Side-chain swaps in a minibinder against a MerR family regulator

The target was a DNA-binding transcriptional regulator of the MerR family from Bacillales.

Target sequence: MESIYSIAEISQKTNLSYDTIRYYGKLGLLPPTKLNDHGRREYGTIHLERLTFISHLKRTGMPLKEIETYMSLATTKQYVNCYRVLCAHKLNIEMQLKEIQASLDVVNYKIDHFYQLMEQLNLGGE

Starting minibinder: MSREERAARRLSPEYIEAAARRQAKSGDPATLGKIGAEVGPDLTPEEVEEFLRRFPKRVDELE

Co-folded model of the target and the binder:
């Protein structure tokens, strides 16, 4: 049942680059790894689960500093503070969604009024 | 299912016990993240406060 993954396999499954995975290990975000007979690191199920979770947070745009904070809080069983970190990030995402909607509204206006815009581009003609 | 029915399920003794056993067994931040993703969409902030009064306590008791 216990699976062993190369860095290539872990990278593929988590959609994280080799350098990112190694850096997270350096920051202490992963359990220790060991080297196989060929000098390459072996990763286990626990690493896959942690990296998968971290990758989900990263995909939402959470800064690395906040991911480190969350992991430290979770490791020390400060679950209320973990929730607060996620709430703060949710508010940031909601703000970004609002900005994207405003941008879409501008684009829709330009599409809806394309003819009028084309007439403006012809200014200076006879 | 209404949001209120989903919230009642997430705050039920049965769900909280099961979630606490999952966290106590693994001890890993990834498990906590999965639990949070399950309950968050169904609970108001006030209901999350109730969850956080009961869930961490039960995890501590099981460890």
């Amino acid at each position: 049942m216990e699976s062993i993954y190369s860095i290539a396999e872990i990278s593929q499954k988590t959609n994280l680059s080799y350098d990112t995975i190694r850096y997270y290990g350096k920051l202490g975000l992963l359990p220790p790894t060991k080297l196989n007979d060929h000098g390459r690191r072996e990763y286990g199920t626990i690493h896959l689960e942690r990296l998968t979770f971290i990758s989900h947070l990263k995909r939402t745009g959470m800064p690395l500093k906040e991911i480190e904070t969350y992991m430290s809080l979770a490791t020390t069983k400060q679950y209320v503070n973990c929730y607060r970190v996620l709430c703060a990030h949710k508010l940031n995402i909601e703000m970004q969604l609002k900005e994207i909607q405003a941008s879409l509204d501008v684009v829709n206006y330009k599409i809806d009024h394309f003819y009028q815009l084309m007439e403006q581009l012809n200014l200076g003609g006879e | 299912m209404s949001r209120e029915e989903r919230a009642a399920r997430r705050l039920s003794p049965e769900y909280i016990e099961a979630a606490a056993r999952r966290q106590a067994k693994s001890g890993d931040p990834a498990t906590l993240g999965k639990i949070g993703a399950e309950v968050g969409p169904d609970l108001t902030p006030e209901e999350v406060e109730e969850f956080l009064r009961r869930f961490p306590k039960r995890v501590d008791e099981l460890e």

All structures and effects on binding described here were computed, not measured in an experiment.

1. The first trial was I16→V/P56→A. Neither old residue had assignable contacts, because the starting design could not be placed reliably on the target. Predicted binding was improved, and the variant became the parent sequence. A56, in the binder's fourth helix, lay against target Y79, while V16 made no consistent contact. Removing a proline may have steadied that helix, although the two swaps were not tested apart.

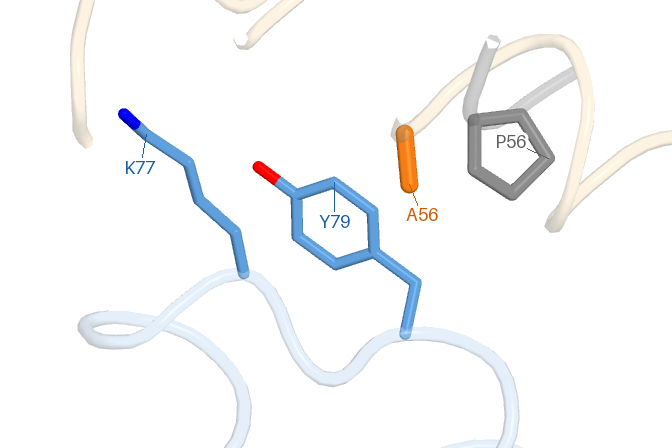
P56→A near target K77 and Y79, with the old side chain gray, the new one orange and target residues blue. Dashes in these pictures mark polar contacts in a single prediction; the text goes by what most predictions agree on, which may be fewer bonds.

2. In D28→Q/R53→Q/A56→S, binder loop residue D28 had touched target I46 and formed a salt bridge with R50. Binder R53 had sat near the like-charged target R84, and A56 against Y79. The variant ranked far lower and had no dependable binding mode. Losing the salt bridge, or adding a hydroxyl beside Y79, may have outweighed any relief of charge repulsion.

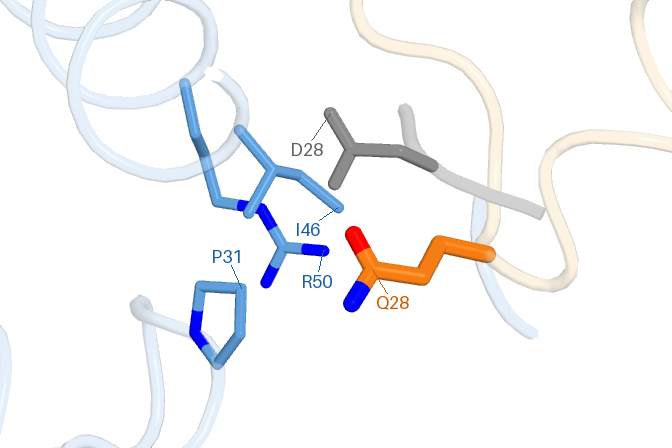
D28→Q overlaid on the parent's pose, with target P31, I46 and R50.

3. Next came D28→E/A30→L/L52→A. D28 had paired with target R50, A30 had touched target E49, and L52 had nestled among target Y79, V80 and Y83. Predicted affinity was much lower, and the binder could no longer be placed with confidence. Cutting leucine back to a methyl group probably emptied a hydrophobic contact, though the other swaps could have contributed.

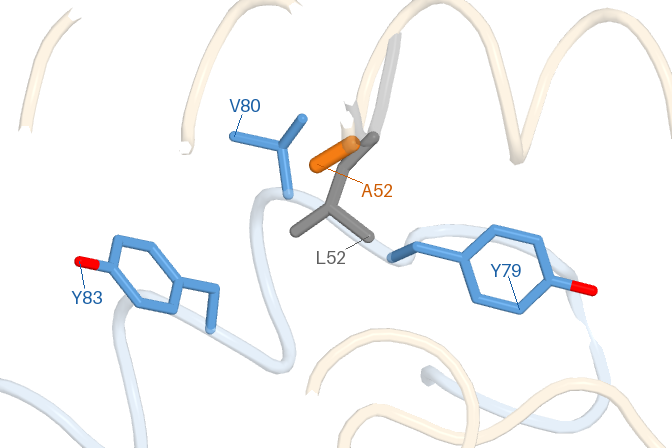
L52→A superimposed on the parent's pose, beside target Y79, V80 and Y83.

4. L32→M/V59→I altered two nonpolar contacts: L32, in the binder's third helix, with target A74, Y79 and C82, and V59 with target K77. Predicted binding was sharply reduced, leaving no trustworthy complex. Both swaps kept the hydrophobic character, which suggested that shape mattered at one site or both.

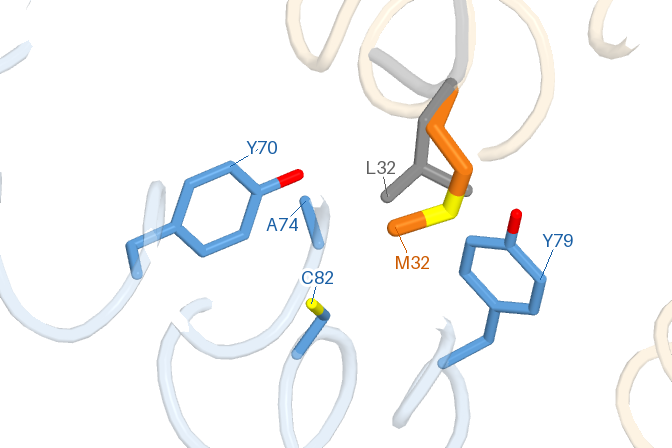
L32→M among target Y70, A74, Y79 and C82.

5. The single swap F55→M replaced a fourth-helix ring that had rested against target Y79. It ranked higher and was carried forward. M55 kept the Y79 contact, while binder Q23 now reached Y79 as well and A30 met target F53. The slimmer, more flexible methionine may have let the neighboring helices settle closer to the target.

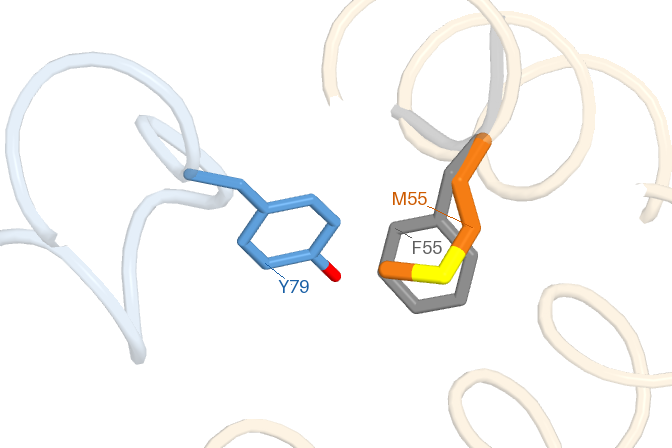
F55→M next to target Y79.

6. In K34→N/V59→L, binder K34 had made a salt bridge with target E49, and V59 had leaned on target K77. Predicted affinity was far lower, and the docking became uncertain. Asparagine could not supply the charge and leucine needed more room than valine, so either swap might have been responsible.

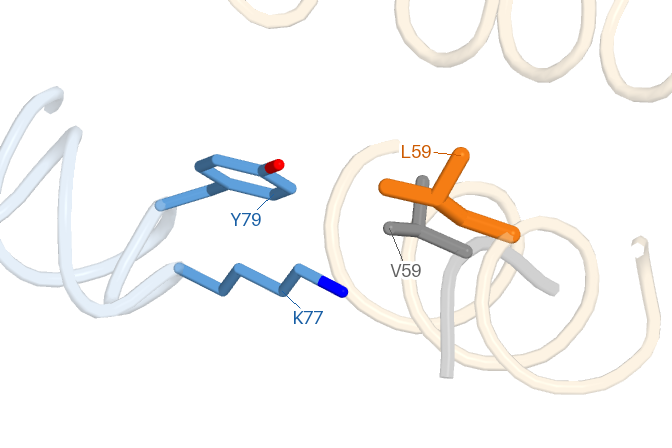
V59→L with target K77 and Y79.

7. A30→Y/G40→S changed two third-helix positions. A30 had touched target E49 and F53, and G40 had no regular partner. Predicted binding was essentially unchanged, so the parent sequence stayed. Y30 touched E49 but not F53, S40 remained out of steady contact, and binder K34 lost its salt bridge. The ring seemed to be tolerated without adding anything in this setting.

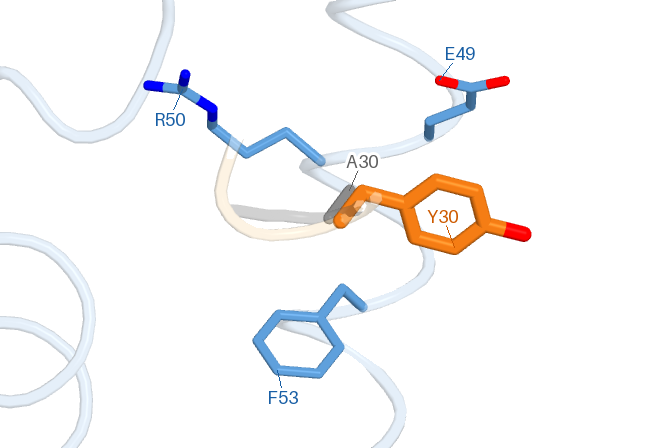
A30→Y beside target E49, R50 and F53.

8. P29→Y/A30→Y/G33→A reworked the start of the third helix. P29 had contacted target M71 and A74, A30 had contacted target E49 and F53, and G33 had only grazed target F53 and Y70. Predicted binding was improved, and all three swaps entered the parent sequence. Y29 spread across target L29, R50, F53, Y70 and M71. It hydrogen-bonded to the backbone of target L29, and its own backbone bonded to Y70. Y30 covered target E49, R50 and F53, and A33 sat against F53. This broader aromatic surface apparently outweighed the loss of binder D28's contact with I46 and of the K34 salt bridge, but no single swap could be credited.

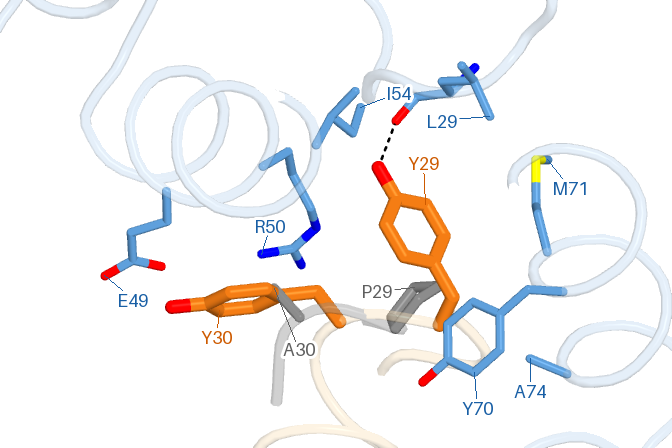
P29→Y and A30→Y with target L29, E49, R50, I54, Y70, M71 and A74.

9. V59→M lengthened the binder side chain that had lain against target K77. Predicted affinity was lower. M59 contacted Y79 instead of K77, a trade that evidently did not pay. Isoleucine and leucine here had also appeared in losing variants, consistent with a site suited to compact valine, although only methionine was tested alone.

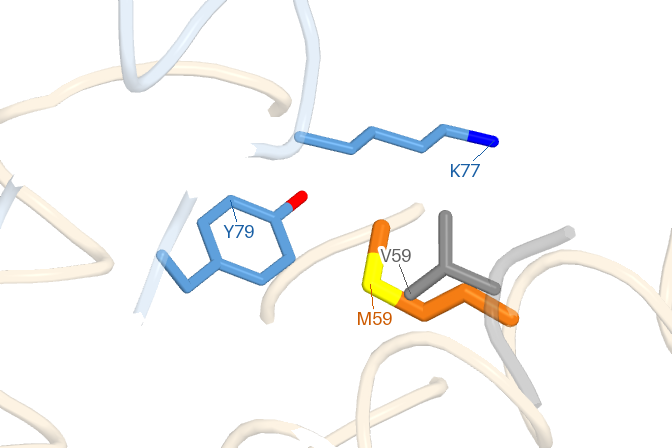
V59→M near target K77 and Y79.

10. In Q23→E/L52→A, second-helix Q23 had touched target Y79, and L52 had spanned Y79, V80 and Y83. This pair ranked much lower, with no settled orientation on the target. The truncation of L52, shared with trial 3, was the natural suspect, but a new negative charge beside Y79 could also have hurt.

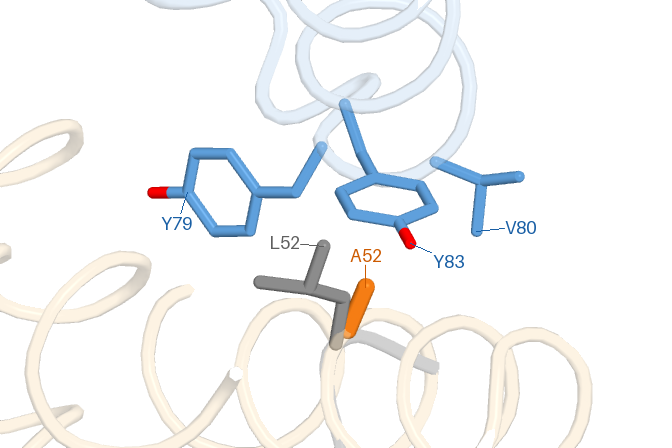
L52→A facing target Y79, V80 and Y83.

11. L52→I exchanged the leucine on target Y79, V80 and Y83 for its isomer. Predicted binding was greatly reduced. I52 still touched all three residues, but binder Y29 lost target R50 and V59 lost K77. Branching closer to the backbone may have shifted how the helix sat, disturbing contacts some distance away.

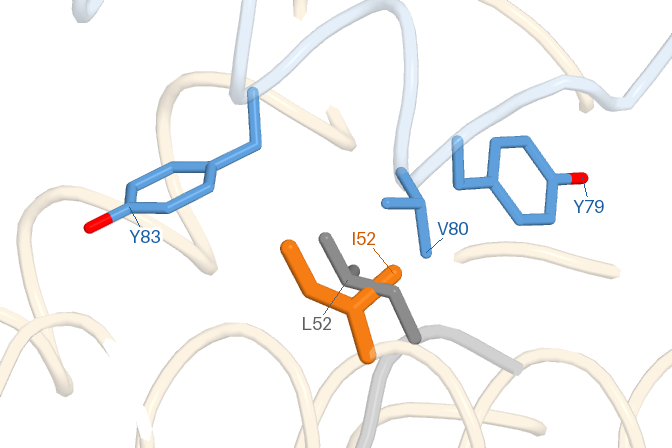
L52→I against target Y79, V80 and Y83.

12. In E4→A/G40→S/D60→E, only D60 had engaged the target consistently, through a salt bridge with K77. The variant ranked higher and became the parent sequence. A4 and S40 had no lasting target contacts, and E60 lay against K77 without the salt bridge. The contacts did not explain the gain. All three replacements generally suit helices better than the originals, so a steadier binder was one possibility.

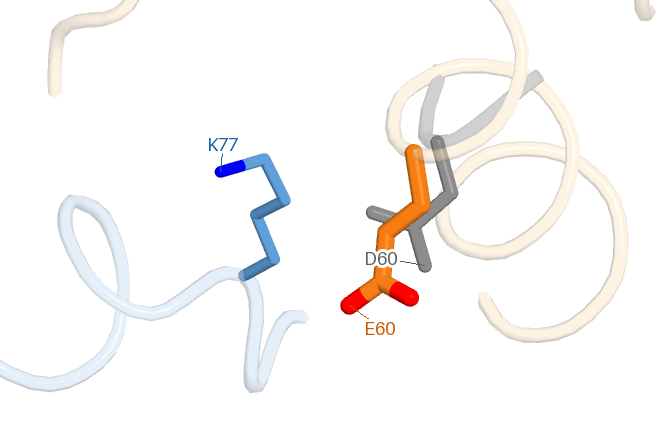
D60→E beside target K77.

13. Q23→W/Y29→L/E49→R involved three helices. Q23 had touched target Y79, and Y29 had made its hydrogen bonds and broad contacts around target F53 and Y70. Binder E49 had lain against target V80 and Y83 and paired with R84. Predicted affinity was much lower, and no convincing complex emerged. Leucine lacked tyrosine's ring and hydroxyl, arginine would have faced a like charge, and tryptophan might have crowded Y79. Their effects could not be separated.

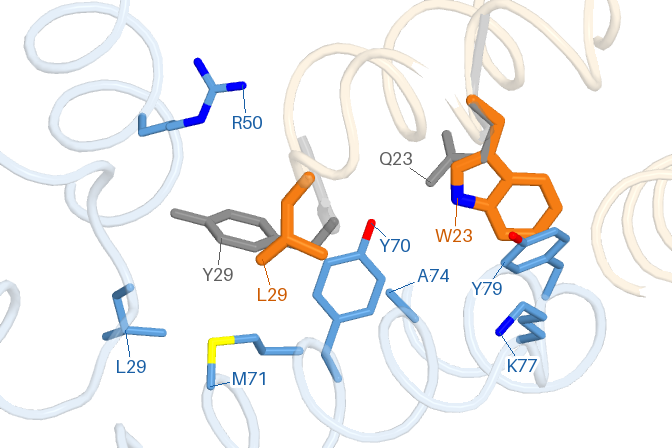
Y29→L and Q23→W overlaid on the parent's pose, with target L29, R50, Y70, M71, A74, K77 and Y79.

14. D28→P/E60→K replaced two acidic binder residues, D28 bridging to target R50 and E60 resting on target K77. Predicted binding was strongly reduced. P28 touched A74 instead, and K60 stayed against K77, now lysine beside lysine. Binder Y29 gave up its contact with target L29 and both earlier hydrogen bonds, bonding to T75 instead. Proline may have redirected the loop and displaced the tyrosine, with charge repulsion at position 60 a possible further cost.

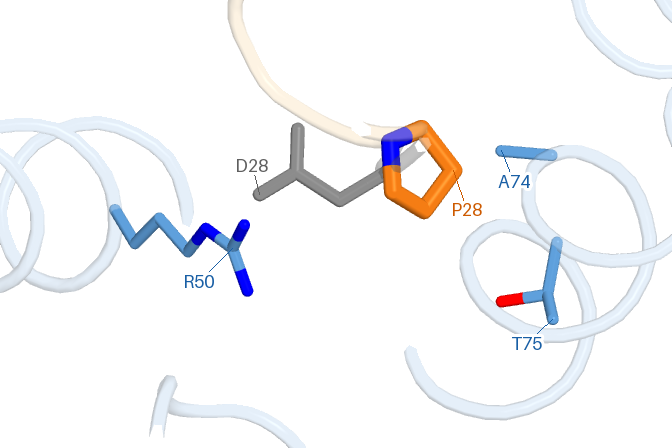
D28→P with target R50, A74 and T75.

15. V48→Y/L52→E/E60→D ran along the fourth helix, where V48 had touched target Y83, L52 the Y79, V80 and Y83 cluster, and E60 target K77. The result ranked far lower and could not be docked reliably. Aspartate at 60 had been tolerated in earlier parents, so a carboxylate in the hydrophobic cluster or a bulky ring at 48 seemed the likelier cause.

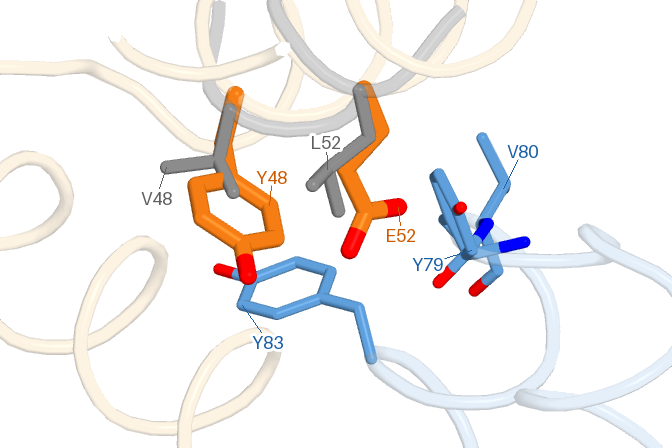
L52→E and V48→Y superimposed on the parent's pose, by target Y79, V80 and Y83.

16. A33→D put an acid where a binder methyl group had met target F53. Predicted affinity was markedly lower. D33 hydrogen-bonded to target Y70, but the F53 contact disappeared. Binder Y29 lost target L29 and its backbone bond to Y70, and Y30 lost R50. One new hydrogen bond probably could not repay forcing a charge into a tight aromatic site and unsettling its neighbors.

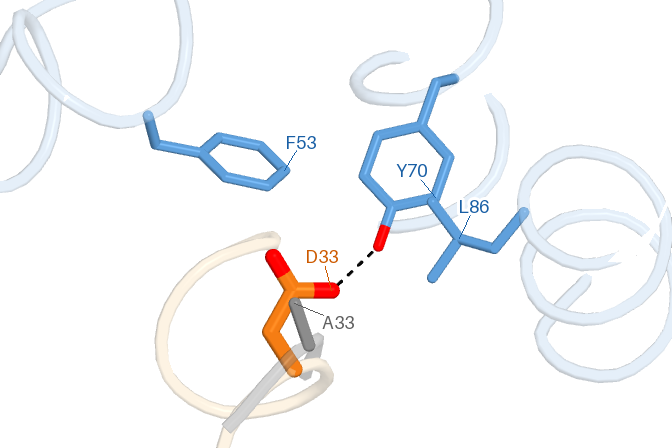
A33→D among target F53, Y70 and L86.

17. Y29→H/Y30→W substituted other rings for the two binder tyrosines, which together had covered target L29, E49, R50, F53, Y70 and M71. The variant ranked much lower. H29 touched only M71 and A74, without the hydrogen bonds, and W30 only F53. Binder L32 also lost A74, and A33 lost F53. Aromatic character alone was apparently not enough, and tyrosine's length and hydroxyl likely mattered.

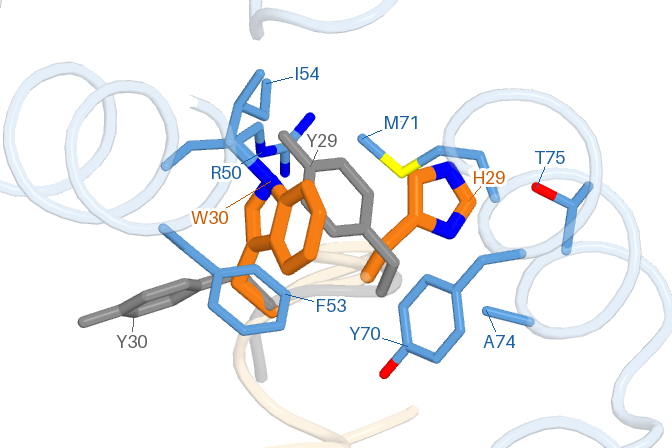
Y29→H and Y30→W with target R50, F53, I54, Y70, M71, A74 and T75.

18. L52→I was tried on the parent sequence from trial 12, where the leucine still met target Y79, V80 and Y83. Predicted binding was again greatly reduced. I52 kept those partners, but binder L32 lost target A74, and both V59 and E60 lost K77. As in trial 11, the isomer seemed to hold its local contacts at the expense of the wider fit.

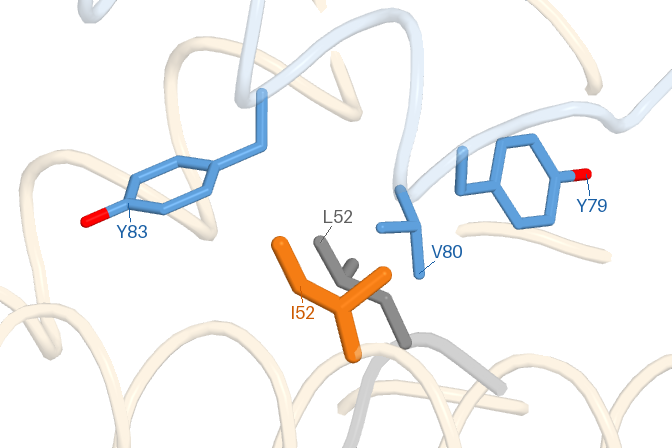
L52→I beside target Y79, V80 and Y83.

The best design was the one from trial 12, carrying E4→A/I16→V/P29→Y/A30→Y/G33→A/G40→S/F55→M/P56→A/D60→E. It ranked far higher than the start, and its interface was predicted with confidence.

Final minibinder: MSRAERAARRLSPEYVEAAARRQAKSGDYYTLAKIGAEVSPDLTPEEVEEFLRRMAKRVEELE

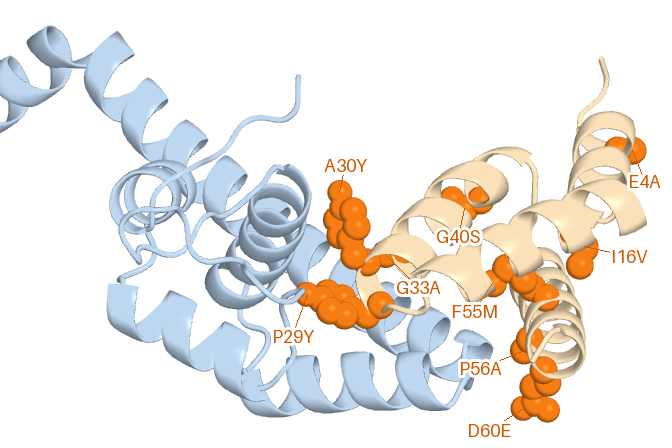
The final complex, with the target pale blue, the binder pale orange and side chains that differ from the start as orange spheres.

The predictions favored a binder that covered two neighboring, largely hydrophobic patches. Around target F53, Y70 and M71, they favored tyrosines at binder positions 29 and 30, the first also making hydrogen bonds, and a small, nonpolar alanine at 33. Binder L32 linked this region to the second patch through target A74, Y79 and C82. Around target Y79, V80 and Y83, they favored leucine specifically at 52 and methionine over phenylalanine at 55, supported by binder Q23, V48 and A56. Compact V59 suited target K77.

At the rim, the favored design met the target's basic residues with acids: binder D28 paired with R50, binder E49 with R84 and E63 with K77, with E60 alongside. The predictions argued against charge at 33, against reshaping L52 and against lengthening V59. Less certainly, since these swaps came in combinations, they also disfavored shrinking or charging L52, replacing the two tyrosines, and removing or reversing the rim's negative charges.